# A minibinder against a bacterial cupin domain

The starting design was a 92-residue minibinder that set its strands and loops against an (S)-ureidoglycine aminohydrolase cupin domain-containing protein from Alphaproteobacteria.

Target sequence: MDALYFYDVTKLGTPEPGAPVPDRVVEGAPTNKTWEIEVTPDGSVSTGIWEVQGGAWRVVKETWEFCTIIEGESELIEDGKEPRRITVGDSFIMRPGHSYIWRVITPTKKIYVIREDV

Starting binder sequence: GYKEPKAYLPDDEEVKKLFGLPDDAQMPALVLEDKDGNKFYVFMDAKKGKWLILSSDGDEVEYKIENEKTKYTIYLKDKDGNEYVWTQNNDR

All structures were modeled, and every verdict on binding was a prediction drawn from them, not a measurement.

Binder Ala7, Leu9 and Leu30 lay against the target's Pro17–Gly18 segment, while Met44, Trp51 and Ile65 gathered around target Pro22. Binder Tyr72 and Gln88 hydrogen-bonded to the target backbone. From the binder's loops, Thr70 reached target Glu116, and the terminal Arg92 rested on target Trp50, Tyr112 and Ile114.

## 1. Thr70Tyr

Thr70Tyr left predicted binding about where it started. In this binder loop, threonine had hydrogen-bonded to target Glu116. Tyrosine spread across target Glu62, Thr63 and Glu116 and bonded to the Asp117 backbone, but binder Asn90 lost its hydrogen bonds to target Arg24. Gains and losses may have canceled, and the start remained the current lead.

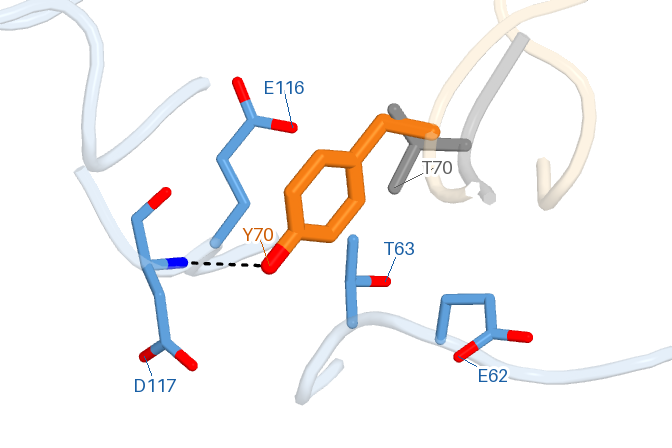
Thr70Tyr beside target Glu62, Thr63, Glu116 and Asp117, with the old side chain gray, the new one orange and target residues blue. Only one of the repeated predictions is pictured each time, with dashes for its possible hydrogen bonds; the description keeps to bonds found in a majority of the models.

## 2. Met44Arg

Met44Arg was predicted to weaken binding and was dropped. On strand 3, methionine had touched target Pro22, Val25 and Ala29. Arginine added a hydrogen bond to the target Gly28 backbone but left Pro22. This nonpolar patch probably suited methionine better than a charged group that is costly to remove from water.

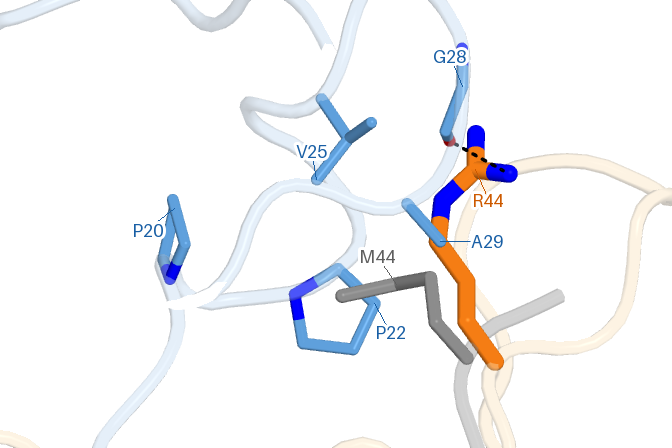
Met44Arg with target Pro22, Val25, Gly28 and Ala29.

## 3. Ala7His + Leu9Tyr + Thr70Asn + Gln88Leu

Ala7His + Leu9Tyr + Thr70Asn + Gln88Leu came out far behind the start in the prediction. Binder His7 and Tyr9 retained contact with target Pro17 and added hydrogen bonds to the target backbone, while Asn70 still bonded to target Glu116. Leucine on strand 7, however, could not replace glutamine's bond to the Pro17 backbone. That loss or the bulkier rings may have hurt, but no replacement was tested alone.

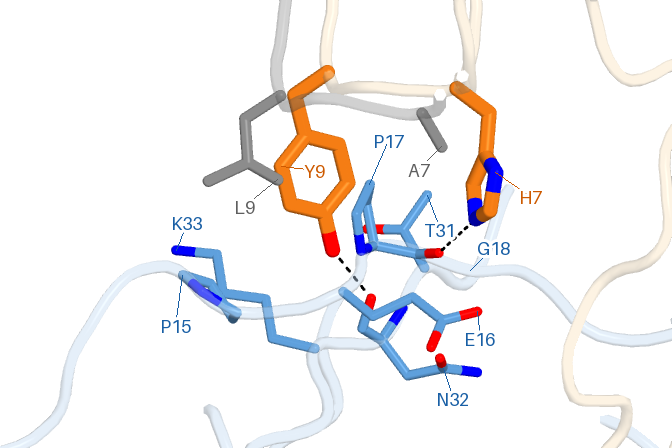
Leu9Tyr and Ala7His with target Glu16, Pro17, Asn32 and Lys33.

## 4. Asp91Glu

Asp91Glu made little difference by the score and was not kept. The longer acid in the binder's tail formed a salt bridge with target Lys61 and still hydrogen-bonded to Thr63. Neighboring binder Asn90 lost its bonds to target Arg24, possibly offsetting the new charge pair.

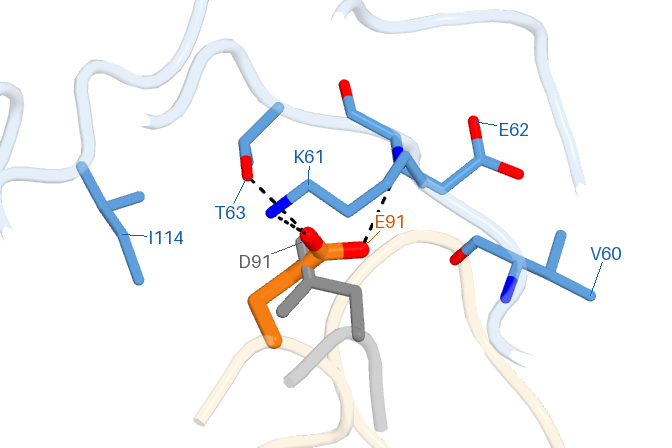
Asp91Glu beside target Lys61, Glu62 and Thr63.

## 5. Ile65Arg

Ile65Arg outperformed the start in silico and became the current lead. This strand 5 position exchanged nonpolar contact with target Val21 and Pro22 for a salt bridge to Asp23, on the target's short helix. Charge pairing plausibly helped, although other contacts also shifted: binder Leu9 reached target Pro15, and binder Tyr72 lost its bond to the target Ala19 backbone.

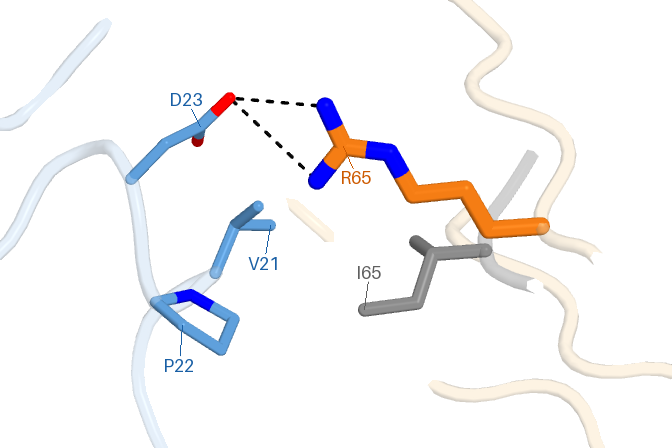
Ile65Arg with target Val21, Pro22 and Asp23.

## 6. Arg92Gln

With Arg92Gln, the prediction was level with the current lead, so arginine stayed. It had hydrogen-bonded to target Ser46 and leaned on Trp50 and Ile114, whereas glutamine bonded only through its backbone, to target Trp57. The terminal side chain apparently contributed less than its contacts suggested.

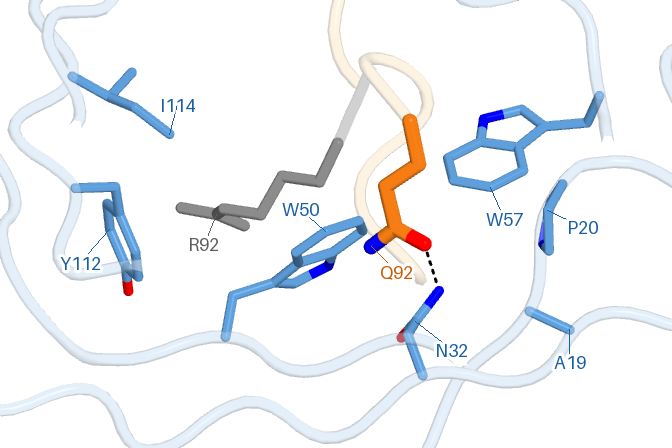
Arg92Gln among target Trp50, Trp57, Tyr112 and Ile114.

## 7. Tyr8Ile + Leu30Phe + Lys50Arg + Arg65Ile

Tyr8Ile + Leu30Phe + Lys50Arg + Arg65Ile was predicted to bind more tightly, and all four replacements were carried forward. On strand 2, leucine had touched only target Pro17, while phenylalanine covered Pro17, Gly18 and Ala19. Binder Tyr72 and Gln88 regained their original bonds to the target backbone. The restored Ile65 gave up the salt bridge and returned to target Pro22, and binder positions 8 and 50 stayed peripheral.

A broad ring lying over small residues and exposed backbone offered the likeliest explanation, but its contribution was not isolated.

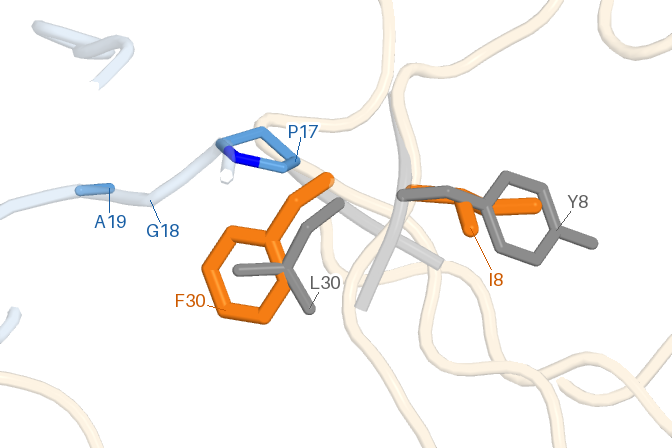
Leu30Phe and Tyr8Ile with target Pro17, Gly18 and Ala19.

## 8. Ala29Val + Arg92Phe

Ala29Val + Arg92Phe roughly matched the current lead in silico and was set aside. Valine on strand 2 settled against target Ala19 and Thr31, which alanine had only grazed. At the terminus, phenylalanine met target Pro20, Trp50 and Trp57 but gave up arginine's salt bridge to target Glu36 and hydrogen bond to Ser46. The added nonpolar contact brought no evident net benefit.

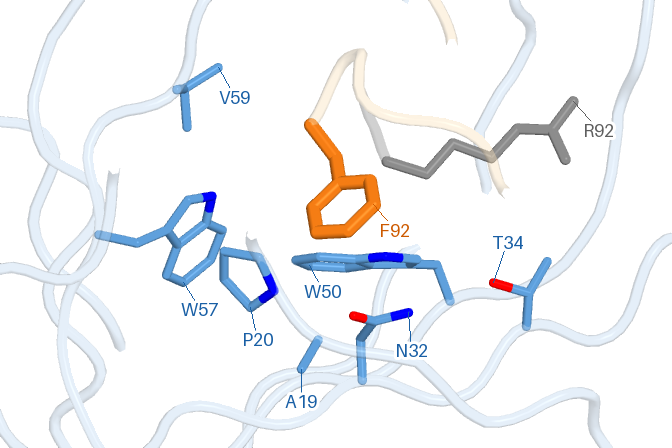
Arg92Phe with target Pro20, Asn32, Trp50 and Trp57.

## 9. Thr70Arg + Tyr72Gln

Predicted binding hardly moved with Thr70Arg + Tyr72Gln, and the current lead stood. Arginine replaced the hydrogen bond to target Glu116 with a salt bridge. Glutamine on strand 6 still touched target Val21 but lacked tyrosine's bond to the Ala19 backbone, and binder Gln88 released target Pro17. The charge pair may have compensated for these losses.

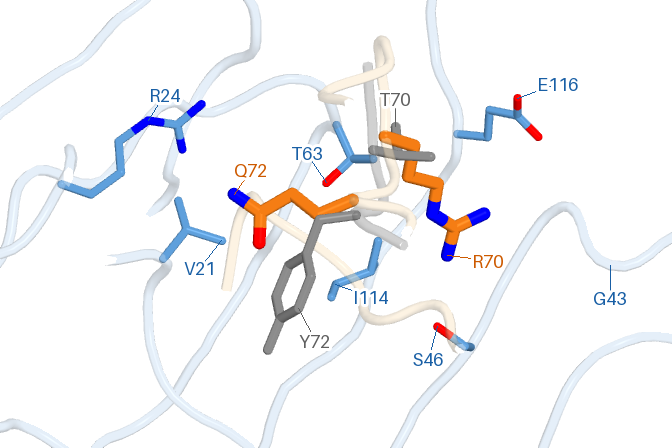
Thr70Arg and Tyr72Gln with target Val21, Thr63 and Glu116.

## 10. Ile8Arg + Asn67Gln

Ile8Arg + Asn67Gln was about equal by the score and was not adopted. Binder position 8 still only brushed target Pro17. On strand 5, glutamine preserved asparagine's contact with target Val21 and added a hydrogen bond to Asp23, perhaps worth little more than the bonds to water it displaced.

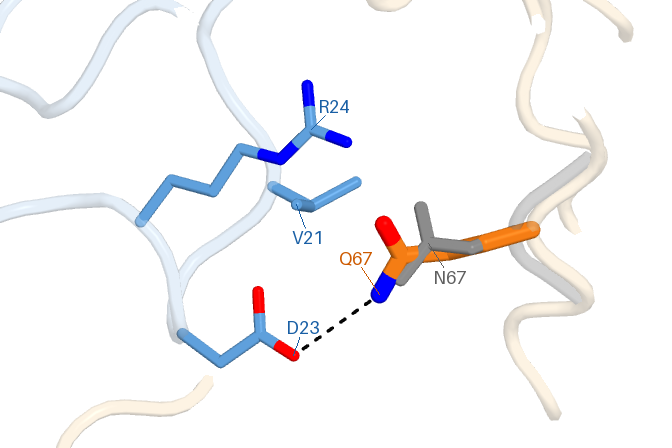
Asn67Gln beside target Val21, Asp23 and Arg24.

## 11. Asn67Glu + Trp86His

Asn67Glu + Trp86His was predicted to strengthen binding and became the current lead. Glutamate stayed against target Val21 and formed a salt bridge with Arg24, despite the like charge of target Asp23 nearby. On strand 7, histidine was as marginal to the interface as tryptophan had been. Attraction to Arg24 probably outweighed the repulsion, though a contribution from Trp86His could not be excluded.

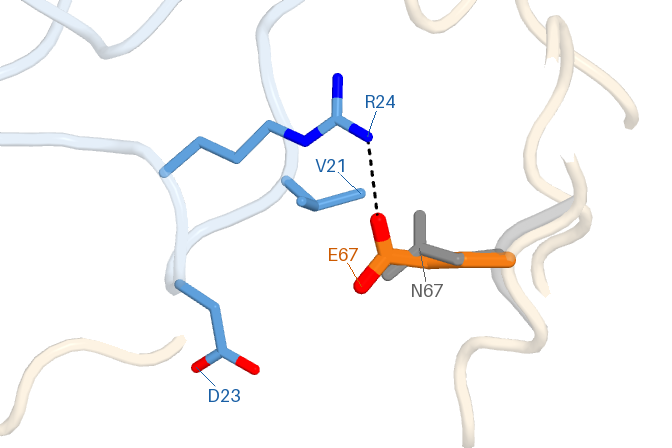
Asn67Glu beside target Val21, Asp23 and Arg24.

## 12. Ala46Thr + Glu67Asp

Ala46Thr + Glu67Asp came out about even in the prediction, and neither replacement was retained. Aspartate preserved the salt bridge to target Arg24 while shedding both the Val21 contact and the close approach to Asp23. Binder Thr46, in a loop, merely skimmed the target. The result was consistent with charge mattering more than length at binder position 67.

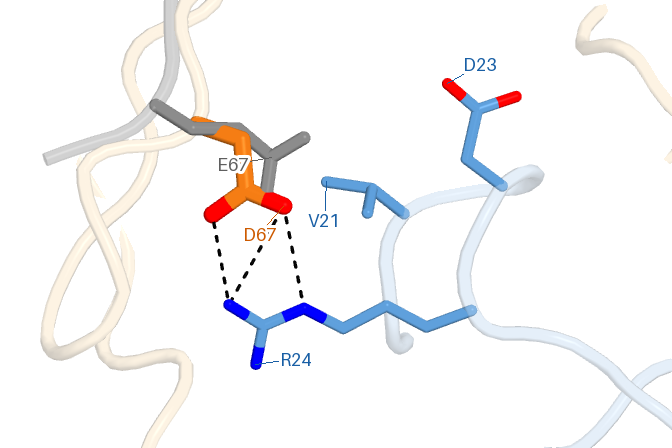
Glu67Asp beside target Val21, Asp23 and Arg24.

## 13. Lys69Arg

Lys69Arg produced no clear change in predicted binding, so lysine remained. Both residues reached from a binder loop to target Glu62, and arginine added a bond to its backbone and a salt bridge with target Glu116. The contacts did not explain why this brought no gain.

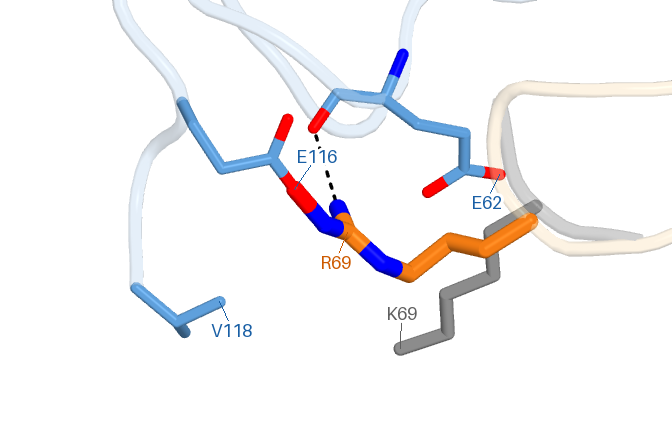
Lys69Arg with target Glu62, Glu116 and Val118.

## 14. Arg92Val

Arg92Val performed much like the current lead in silico and did not displace it. Arginine's contacts with target Trp50, Tyr112 and Ile114 gave way to a bond from valine's backbone to target Trp57, while binder Asp91 gained a salt bridge to target Lys61. The tail seemed able to settle in alternative ways.

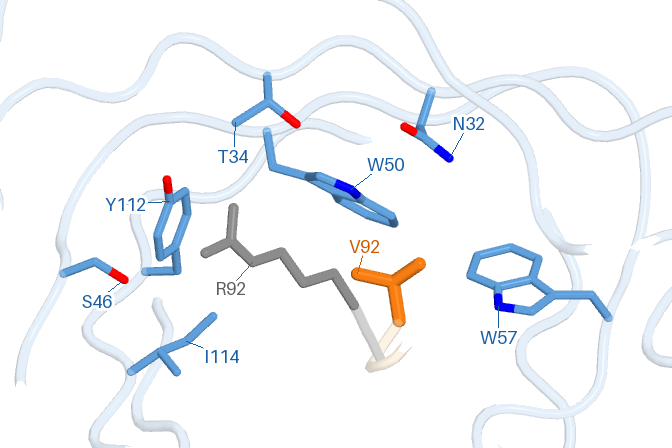
Arg92Val among target Trp50, Trp57, Tyr112 and Ile114.

## 15. Trp51Leu + Thr70His + Asp91Leu + Arg92Glu

Trp51Leu + Thr70His + Asp91Leu + Arg92Glu was inferior by the score and was discarded. Binder Leu51, on strand 4, still touched target Pro22, and His70 still bonded to target Glu116. The tail, however, moved: Leu91 abandoned aspartate's bonds to target Lys61 and Thr63 for Thr34 and Trp50, Glu92 shifted to target Val59 and Lys110, and binder Asn90 released target Arg24. Losing this polar network was a plausible cause, although binder Phe30 also lost contact with target Ala19.

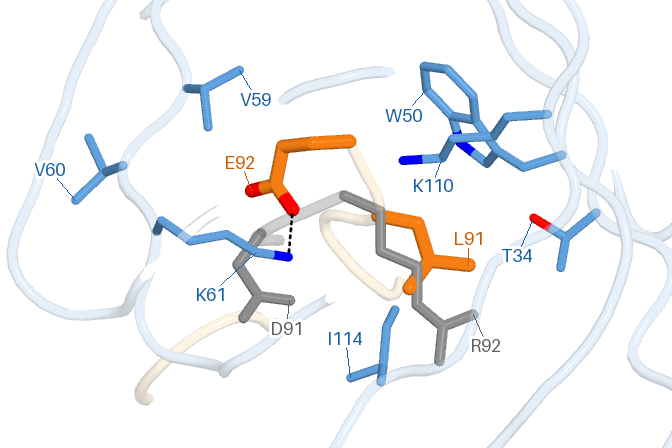
Arg92Glu and Asp91Leu with target Thr34, Trp50, Val59, Lys61 and Lys110.

## 16. Arg92His

The prediction for Arg92His was essentially unchanged, leaving the current lead in place. Histidine stayed against target Trp50 and Tyr112, left Ile114, and hydrogen-bonded to Lys110 instead of Tyr112. Binder Asp91 again paired with target Lys61, further suggesting an adaptable terminus.

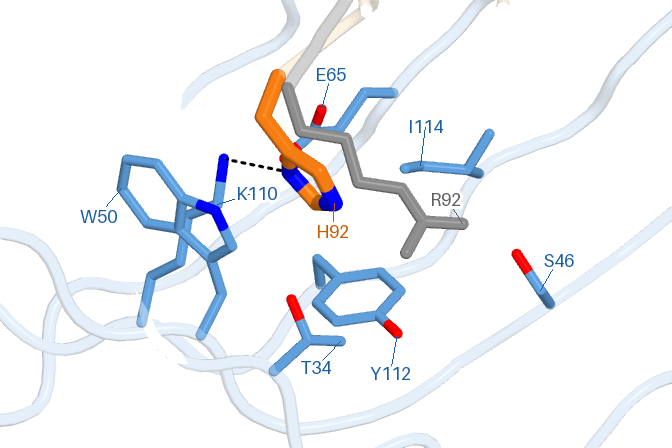
Arg92His among target Trp50, Lys110, Tyr112 and Ile114.

## 17. Leu9Tyr + Ala29Arg + Tyr72Thr + Arg92Lys

Leu9Tyr + Ala29Arg + Tyr72Thr + Arg92Lys was predicted to bind far more weakly than the current lead. Binder Tyr9 and Lys92 largely kept their predecessors' partners, while Arg29 brought a bulky, charged group against target Ala19, Ala29 and Thr31. The short Thr72 lost the bond to the target Ala19 backbone, and binder Gln88 lost its bond to target Pro17.

Design 9 had absorbed those same losses, so they may not have been the whole cause. Arg29 was a suspect, as was Leu9Tyr, shared with design 3, but neither was isolated.

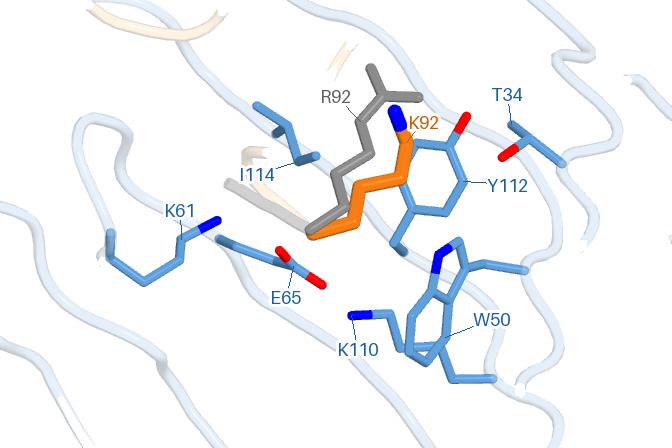
Arg92Lys among target Thr34, Trp50, Tyr112 and Ile114.

## The final design and the target's preferences

Design 11 was the best overall, far ahead of the start in the prediction and with a confidently modeled interface. It differed from the start by Tyr8Ile + Leu30Phe + Lys50Arg + Asn67Glu + Trp86His.

Final binder sequence: GYKEPKAILPDDEEVKKLFGLPDDAQMPAFVLEDKDGNKFYVFMDAKKGRWLILSSDGDEVEYKIEEEKTKYTIYLKDKDGNEYVHTQNNDR

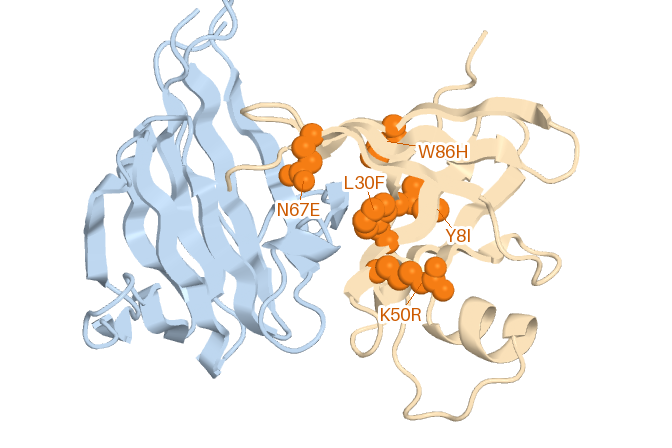
The final complex, with the target pale blue, the binder pale orange and side chains that differ from the start as orange spheres.

The predictions favored nonpolar cover for the target's proline-rich stretch: binder Ala7, Leu9 and an aromatic Phe30 around target Pro17, and binder Met44, Trp51 and Ile65 around target Pro22. They also favored complementary charge at the target's short helix, either an acid at binder position 67 facing target Arg24 or, in an earlier lead, arginine at 65 facing target Asp23. Support for positions 30 and 67 came from combined replacements. Binder Tyr72, Gln88, Asn90 and Asp91 supplied hydrogen bonds around this core.

Binder positions 69, 70 and 92 tolerated several replacements, but new contacts there brought no predicted gain. The predictions argued most directly against arginine at binder position 44, and also against combinations that put bulkier residues at 7, 9 or 29, or leucine in place of the hydrogen-bonding side chains at 88 or 91.